Q: The target is a DJ-1/PfpI family protein from Nitrospinaceae.

Target sequence: MPSTVLLVMPRNQFSEEELFPLRDGFQEAGCRVFTLSRTGKEATGINKTKFTPDGMLADWNKQEGVGMKYDAVIVTGGKGALKSLWTDDILPQILTDHARAGKTVAGIGFGVGSLAQANILTGEASGPNTPEFIQLLDDAMIARSDETITETGNILSAQGAGAAEELLTLIFSKLKI

Starting minibinder sequence: SRTLREVRRLLRIAAVHLAPGNPDDEEDEDMLQSLSRRYGLSYDGLRAFFEDAVAEAKRRRRQ

The predicted pose of the binder on its target:
């Protein structure tokens, strides 16, 4: 059975350089990849790319071919994450449920802030070197690491678009693909 | 409370760093509704705070 991967993206101002390399990399590896946002509506990325995710976060457990859980859940960023992901009412439970089940749970760029909002980070996490992200981590009692990727058990945090290929490779290893 | 302080911080970040053009914007509305549901807080209270934060952010940008 192919591995299932959920990519969560902002409603708008998503990072094409985070989302598309991950989507394409997992698809090329034979995974079934699902993209979800708060509303599922067509989004405009930070580089003005129009993209329609597969659906909305409220339907995360209703995607065809997904059993009870995904094998990996990855939250991607872009500055739109500050408004539509860090504030979301459903995403924290999705992340907590997968983390508790031992699934791979990752964040990249501003997407890491959602892991902080779900209270699944411990110690340190990688992510953007910006005041608002550092403050968000501080609220969750997490220090920002300068590492490109921080790994604590099944939880991964990646600095941003420049870490996408390394994050992909690490998750391939965790999924044994 | 600590919860209210954290939510207000999220609203200030959205107001300052994503410079919304209009608090009635659909995305801003979705954010306020989501926070209201998540924390059990008054939507009207959150909206009032956010409108003030947007106005303050706009004033600071003119300086």
């Amino acid at each position: 059975m192919p591995s299932t991967v959920l990519l969560v993206m902002p409603r708008n101002q998503f990072s094409e350089e985070e989302l598309f390399p991950l989507r394409d990399g997992f698809q090329e590896a034979g995974c079934r990849v699902f993209t979800l946002s708060r509303t599922g509506k067509e989004a405009t990325g930070i580089n003005k790319t129009k993209f329609t995710p597969d659906g909305m976060l409220a339907d995360w457990n209703k995607q065809e071919g997904v059993g009870m859980k995904y094998d990996a859940v990855i939250v991607t960023g872009g500055k739109g994450a500050l408004k539509s992901l860090w504030t979301d009412d459903i995403l924290p439970q999705i992340l907590t449920d997968h983390a508790r089940a031992g699934k791979t749970v990752a964040g990249i760029g501003f997407g890491v802030g959602s892991l902080a909002q779900a209270n699944i980070l411990t110690g340190e996490a990688s992510g953007p070197n910006t005041p608002e992200f550092i403050q968000l981590l501080d609220d969750a009692m997490i220090a920002r690491s300068d590492e490109t990727i921080t790994e604590t058990g099944n939880i991964l945090s990646a600095q941003g678009a420049g870490a996408a290929e390394e994050l992909l490779t690490l998750i391939f290893s965790k999924l044994k693909i | 409370s600590r919860t209210l302080r954290e939510v207000r911080r999220l609203l200030r970040i959205a107001a300052v760093h994503l410079a919304p053009g209009n608090p009635d914007d659909e995305e801003d509305e979705d954010m306020l509704q989501s926070l209201s549901r998540r924390y059990g807080l008054s939507y009207d209270g959150l909206r009032a705070f956010f409108e003030d934060a947007v106005a303050e952010a706009k004033r600071r940008r003119r300086q």

A: All structures and effects on binding here are computed predictions, presumably reasonable guesses but not measurements.

Q: Do the binder replacements E6→A, S34→E and R37→K weaken the interaction with the target?

A: Yes, the predicted interaction is much weaker, and the binder finds no reliable placement. In the starting design, E6 on helix 1 only grazes target D139, while S34 and R37 on helix 2 hold target D89 by a hydrogen bond and a salt bridge. A glutamate at 34 might repel that aspartate. The starting design remains the running best.

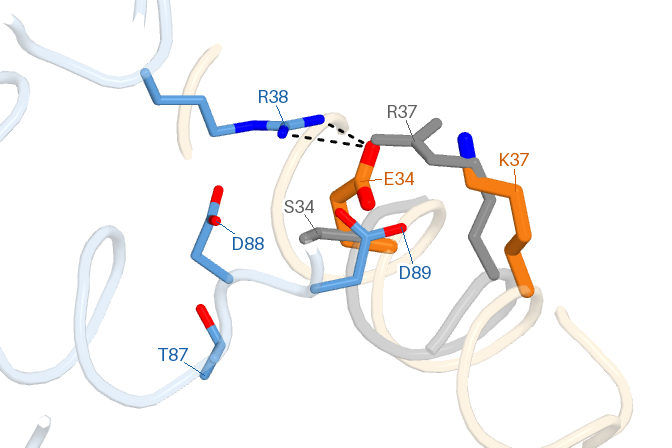
S34→E and R37→K near target T87, D88 and D89, with old side chains in gray, new ones in orange and target residues in blue. Each close-up shows one of several predicted models, with close polar atoms joined by dashes; the text goes by what most predictions agree on, which may be fewer bonds.

Q: Do R9→T, E26→Q and S34→R strengthen or weaken the complex?

A: They weaken it greatly in the prediction. Threonine at 9, on helix 1, loses the salt bridge to target D139, and glutamine at 26, on helix 2, loses the one to target K41. The new arginine hydrogen-bonds to target T87 but sits close to target R38, a like charge. Any of these could contribute, and none is kept.

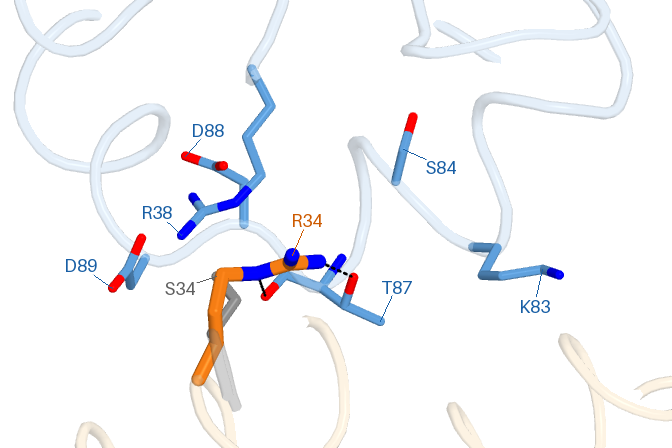
S34→R beside target R38, T87 and D89.

Q: Do I13→T, L18→D and R38→Y do anything to binding at all?

A: Not really, they are predicted to be about neutral. On helix 1, threonine loses the isoleucine's contact with target W86, while aspartate trades packing against target K79 and K83 for a salt bridge to K83. On helix 2, tyrosine gives up the arginine's hydrogen bonds to target W86, D88 and Q117 and rests against target D89 and P92. Gains may offset losses, and the running best is unchanged.

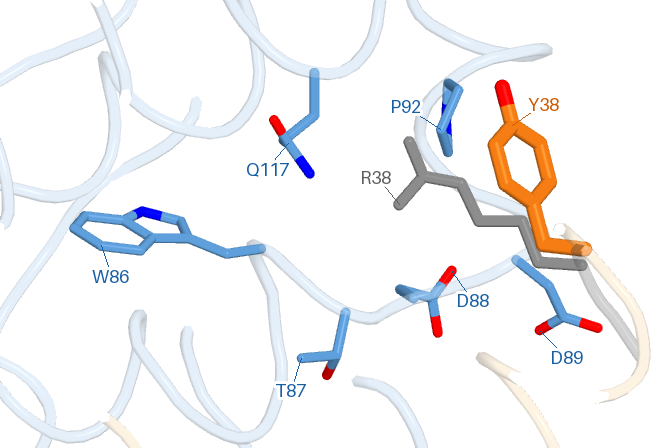
R38→Y among target D89, P92 and Q117.

Q: Do D28→E, S34→A and R37→V, all on helix 2, weaken the interaction?

A: Yes, the modelled interaction weakens. The longer acid at 28 loses the salt bridge to target K83, although binder E27 picks one up. Alanine and valine still touch target D89 but offer it neither a hydrogen bond nor a positive charge, which may leave it poorly satisfied. The variant is dropped.

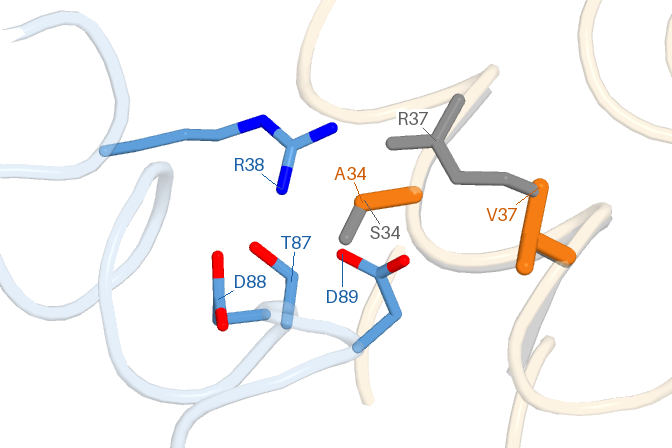
S34→A and R37→V near target D88 and D89.

Q: Do R9→L, M31→F and R38→H strengthen or weaken the complex?

A: They are expected to weaken it sharply. Leucine cannot form the arginine's salt bridge to target D139, though binder R2 gains one. Phenylalanine at 31, on helix 2, touches target L82 and K83 but loses methionine's contact with target T87. Histidine keeps only a hydrogen bond to target Q117, perhaps lacking the reach for the arginine's other partners. Nothing carries forward.

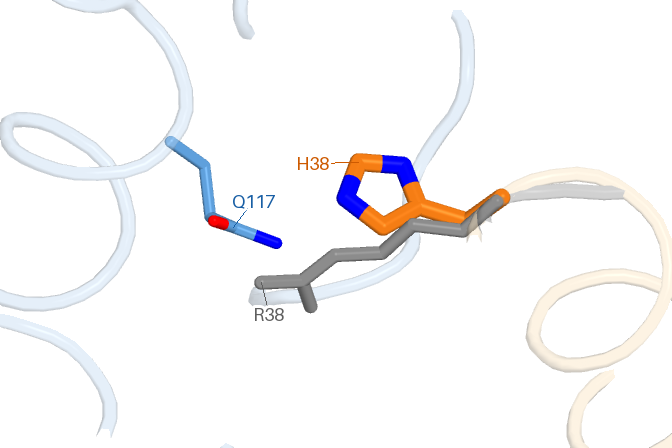
R38→H near target Q117, with the old binder laid onto the new pose.

Q: Do L18→A, E27→D and R38→Q affect binding at all?

A: Yes, they lower the predicted affinity. Alanine gives up most of the leucine's packing against target K79 and K83. Aspartate at 27, on helix 2, gains a salt bridge to target R11 but leaves target K83. Glutamine hydrogen-bonds to the backbone of target T87 and D88 but loses target Q117. The shorter side chains may simply cover too little, and the running best stands.

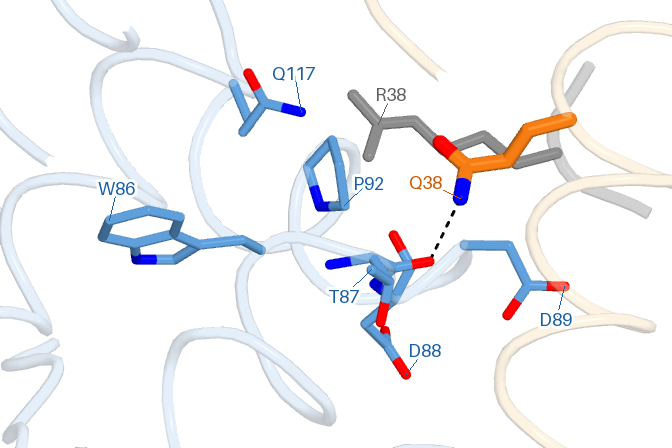
R38→Q beside target T87, D88 and Q117.

Q: Do E27→D, D30→S and R37→H weaken the interaction?

A: Yes, it is computed to be weaker. Aspartate again leaves target K83 and pairs with target R11, now also hydrogen-bonding to target N12. Serine at 30, on helix 2, turns a glancing contact with target R38 into a hydrogen bond. Histidine, which is mostly uncharged, reduces the salt bridge with target D89 to a hydrogen bond, and that may outweigh the gains. These replacements are set aside.

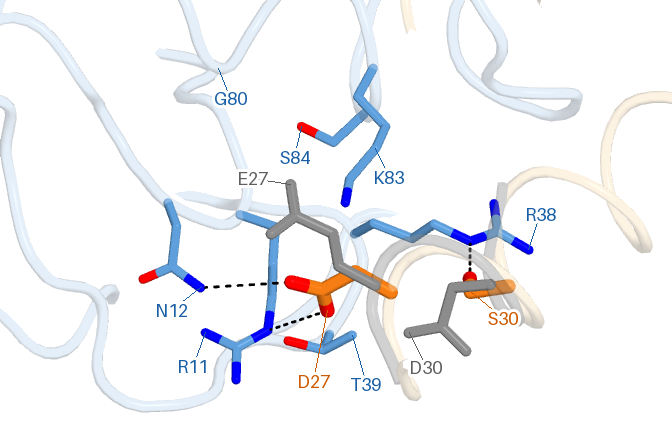
E27→D and D30→S near target R11, N12 and R38.

Q: Do L10→R, L18→T and R38→K strengthen or weaken the complex?

A: They weaken the modelled complex a great deal. Binder L10, on helix 1, lies against target W86, a hydrophobic contact that arginine all but loses. Threonine swaps the packing at 18 for a hydrogen bond to target K83. Lysine touches target D89 but makes none of the arginine's hydrogen bonds, so charge alone does not seem to reproduce that network. The starting design stays.

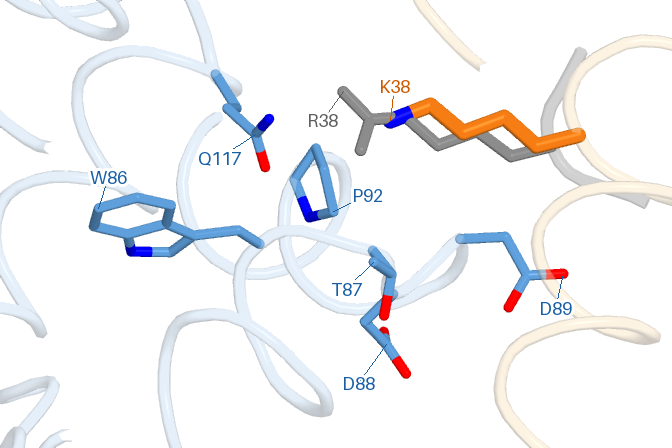
R38→K among target W86, D89 and Q117.

Q: Do R9→S, L10→E and S34→T do anything to binding?

A: Yes, predicted binding falls steeply, with no dependable arrangement of the two proteins. The variant removes the arginine that pairs with target D139 and puts a charge where leucine meets target W86. Threonine keeps a hydroxyl at 34 but adds a branch. With no new contacts to inspect, the cause is uncertain, and the variant is discarded.

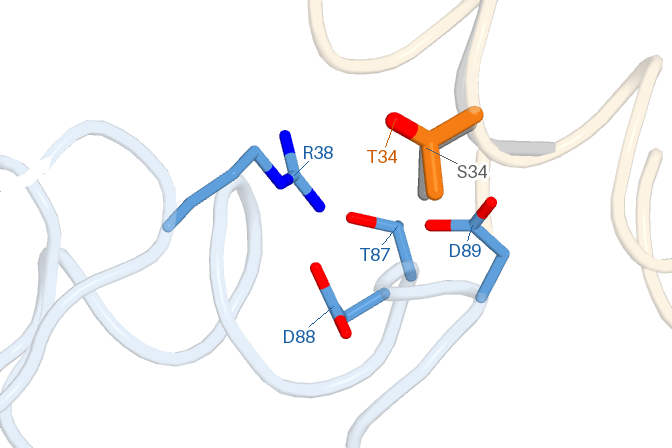
S34→T near target T87 and D89, with the variant laid onto the earlier design's pose.

Q: Do S34→D, L35→M and R37→I weaken the interaction?

A: Yes, it weakens greatly in the prediction, and the binder shifts. Aspartate pairs with target R38 instead of hydrogen-bonding to target T87 and D89. Methionine at 35, on helix 2, touches target D89 where leucine touched target T87, and isoleucine makes no lasting contact. Binder R9 also loses target D139, so disturbing one helix apparently unsettles the other. None of this is kept.

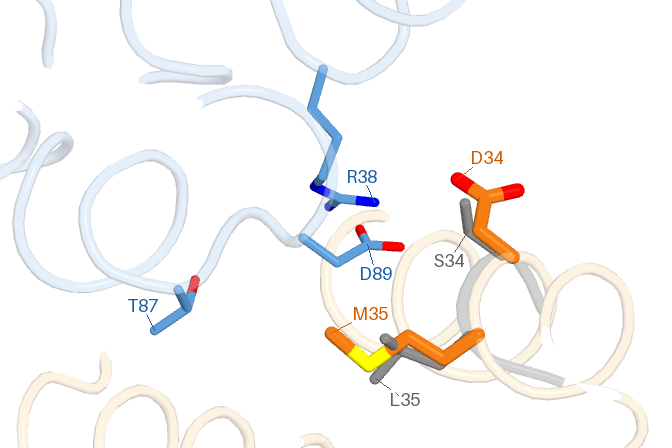
S34→D and L35→M near target R38, T87 and D89, with the old binder laid onto the new pose.

Q: Do E6→L, E26→T and D28→Q strengthen or weaken the complex?

A: They are predicted to weaken it. Leucine makes fuller contact with target D139 than the glutamate does, but the neutral residues at 26 and 28 lose the salt bridges to target K41 and K83. Those lysines probably favor acidic partners. The running best is still the starting design.

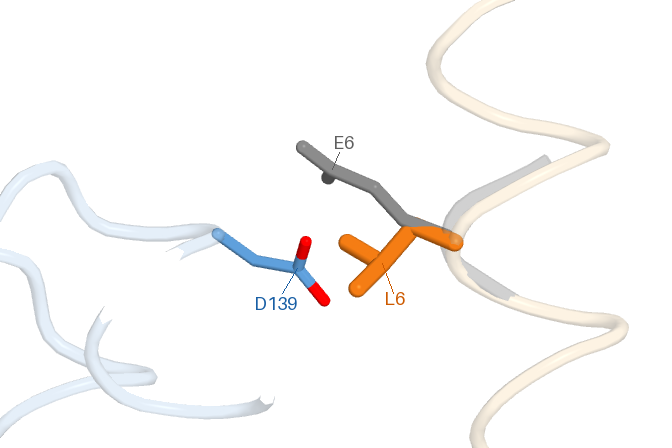
E6→L beside target D139.

Q: Do P20→N, E27→D and R38→W change binding at all?

A: Yes, computed binding is far weaker. Position 20, at the end of helix 1, has no lasting target contact either way, and aspartate again pairs with target R11. Tryptophan spreads over target T87, D88, D89, P92 and Q117 without the arginine's hydrogen bonds, while helix 1 loses some contacts, including binder I13 with target W86. More bulk need not mean a better fit, and the variant is dropped.

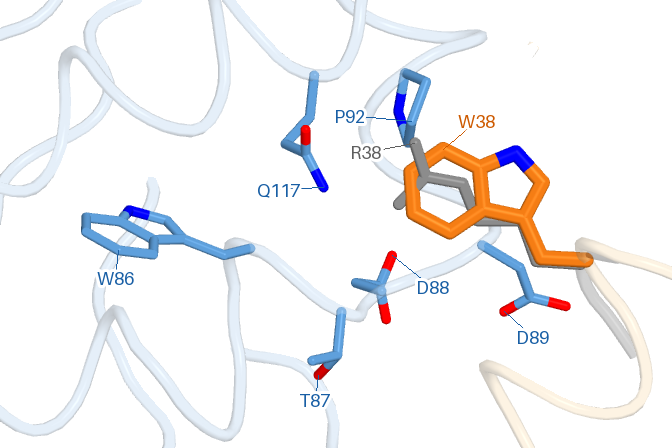
R38→W among target T87, D89, P92 and Q117.

Q: Do A14→V, L18→N and S34→A weaken the interaction?

A: No, the predicted interaction tightens. Valine, on helix 1, reaches target L82 and K83 where alanine has no steady contact, plausibly filling a gap. Asparagine only brushes its neighbors, and alanine at 34 rests on target D89 without serine's hydrogen bonds. Binder L10 gains target T87, and binder I13 trades target L82 and W86 for Q135. S34→A also appears in an earlier, weaker variant, so it is no sure gain by itself. All three carry forward as the running best.

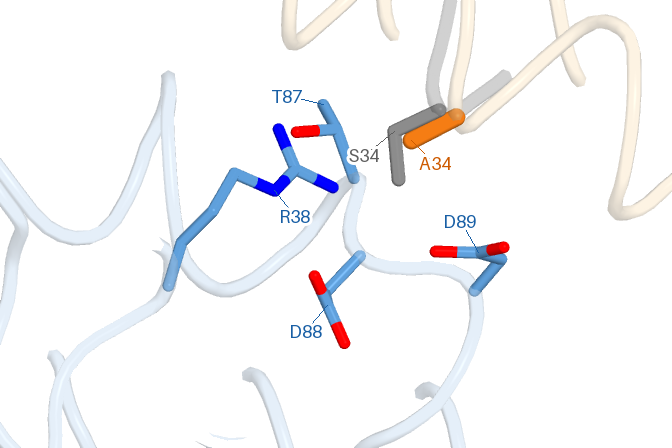
S34→A near target T87 and D89.

Q: Do R9→H, D24→P and D30→H strengthen or weaken that complex?

A: They are expected to weaken it considerably. Histidine at 9 keeps a hydrogen bond to target D139 but not the salt bridge. Proline removes the faint contacts with target N12 and K83 and may reshape the binder's loop. Histidine at 30 hydrogen-bonds to target R38, while binder E26 switches from target K41 to that arginine and binder E27 loses target N12. The running best holds.

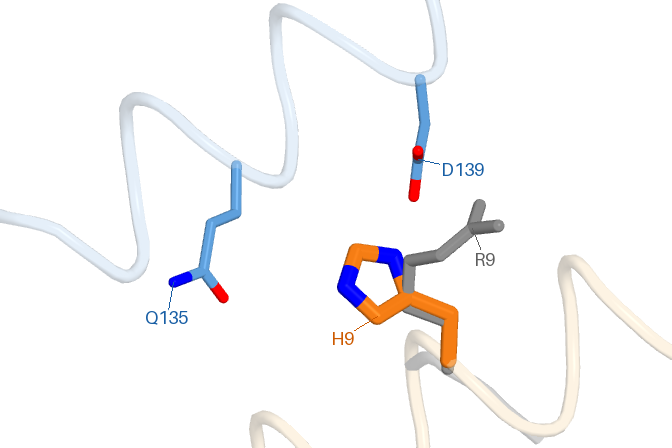
R9→H near target Q135 and D139.

Q: Do H17→F, Q33→H and Y43→F do anything to binding?

A: Yes, they strengthen it in the prediction. On helix 1, histidine touches target E132, and phenylalanine adds target P131, a natural partner for an aromatic ring. Binder N22, in the loop, gains hydrogen bonds to target Q13 and K83. Positions 33, on helix 2, and 43, on helix 3, have no lasting target contact before or after. F17 is the most direct explanation, though it is not tested alone. This variant becomes the running best.

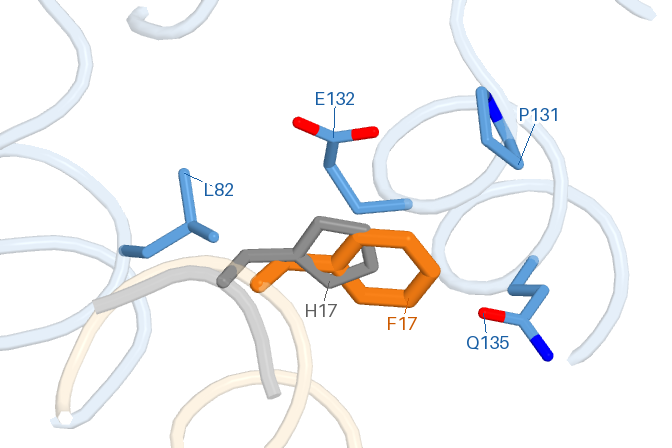
H17→F beside target P131 and E132.

Q: Do E26→Y, E27→L and M31→V weaken the interaction?

A: Yes, the modelled interaction is far weaker, with no trustworthy placement. In the running best, E26 pairs with target K41, E27 touches target R11 and K83 and hydrogen-bonds to N12, and M31 spans target K83 and T87. Removing acids from this positive patch while shortening the methionine probably costs helix 2 its hold. The replacements are not kept.

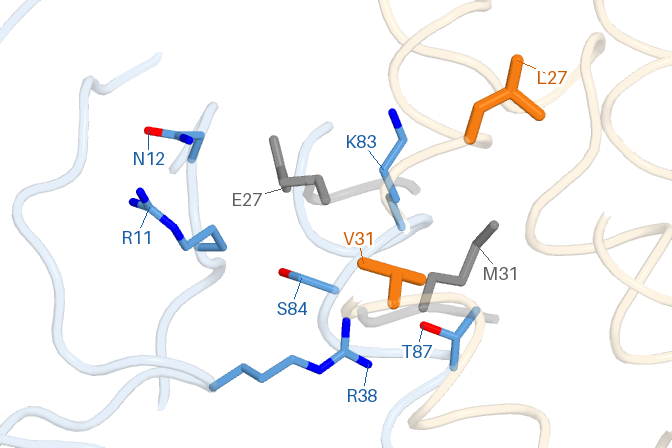
E27→L and M31→V near target R11, K83 and T87, with the variant laid onto the earlier design's pose.

Q: Do R9→L, E27→A and M31→Y strengthen or weaken the complex?

A: They weaken it severely in the prediction, which again leaves the binder's position uncertain. Leucine cannot pair with target D139, alanine cannot supply the hydrogen bond to target N12, and a rigid tyrosine may fit poorly where methionine lies against target K83 and T87. The running best is unchanged.

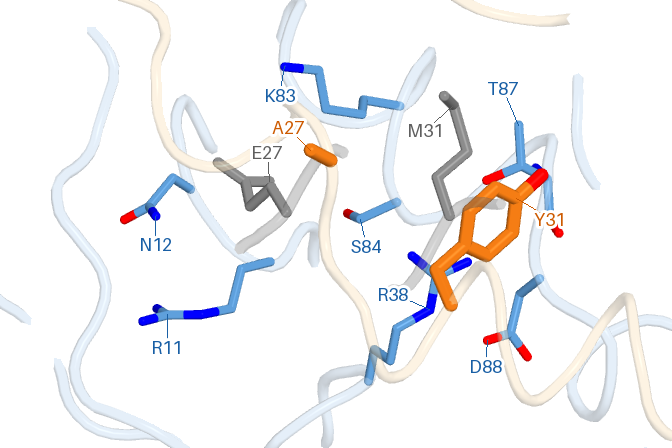
M31→Y and E27→A near target N12, K83 and T87, with the variant laid onto the earlier design's pose.

Q: Do V14→I, N18→E and A34→V affect binding at all?

A: Yes, predicted affinity drops sharply. Isoleucine keeps target L82 but loses target K83. In the running best, N18 hydrogen-bonds to target Q13 and the backbone of target K79, and glutamate exchanges these for a salt bridge to K83. Valine adds contact with target R38 and D88, but binder F17 loses target P131. The larger side chains may nudge the helices out of position, and the variant is set aside.

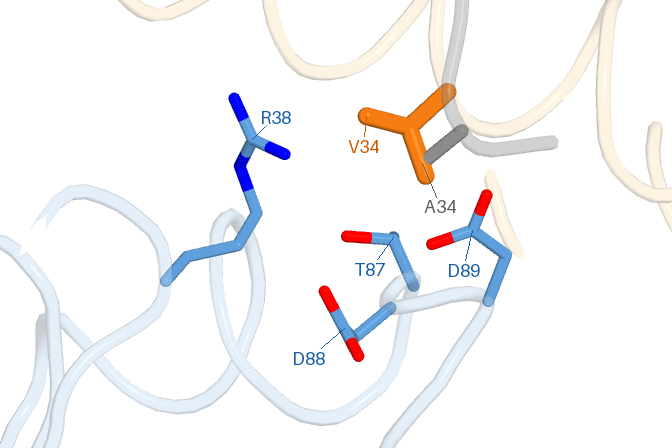
A34→V among target R38, D88 and D89.

Q: Do E26→S, M31→A and L35→I weaken the interaction?

A: Yes, it is computed to be much weaker. Serine loses the salt bridge to target K41. Alanine still touches target T87 but no longer reaches target K83, and isoleucine keeps the leucine's contact with T87. Binder I13 also moves from target E132 and Q135 to L82 and W86. The lost charge pair and reach are plausible causes, and the running best stays.

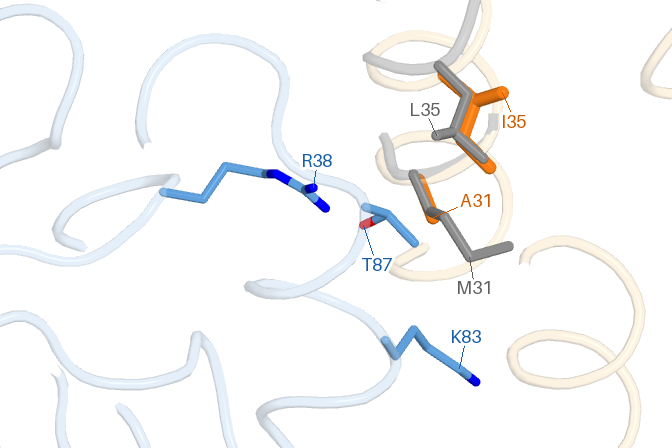
M31→A and L35→I near target K83 and T87.

Q: Which design is best overall?

A: The one carrying A14→V, H17→F, L18→N, Q33→H, S34→A and Y43→F. It is predicted to bind better than the start, with a confidently modelled interface.

Final sequence: SRTLREVRRLLRIVAVFNAPGNPDDEEDEDMLHALSRRYGLSFDGLRAFFEDAVAEAKRRRRQ

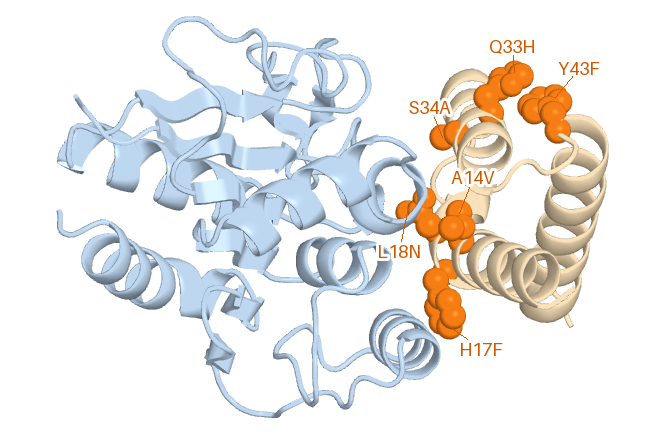
The final complex, with the target in pale blue, the binder in pale orange and side chains that differ from the start as orange spheres.

Q: What does this target want from a binder?

A: The predictions favor a hydrophobic face on helix 1, with L10 against target W86 and T87, I13 against E132 and Q135, V14 against L82 and K83, and F17 against P131 and E132. Nearby, binder N18 and N22 provide hydrogen bonds to target Q13. On helix 2, the flexible M31 and L35 cover target T87.

Around this packing, they favor complementary charges: binder R9 for target D139, binder R37 for target D89, and the binder acids E26, E27 and D28 for the target's K41, R11 and K83. Binder position 34 fares best small, as alanine or serine. Binder position 38 suits arginine, which ends up against target D89 and P92 and hydrogen-bonded to the Q117 backbone, although tyrosine is tolerated in one combination.

The predictions disfavor removing those charges, putting a charge at 10, enlarging 34, or replacing M31 with a ring or a short side chain. Since every variant combines several replacements, each preference for a single position remains an inference.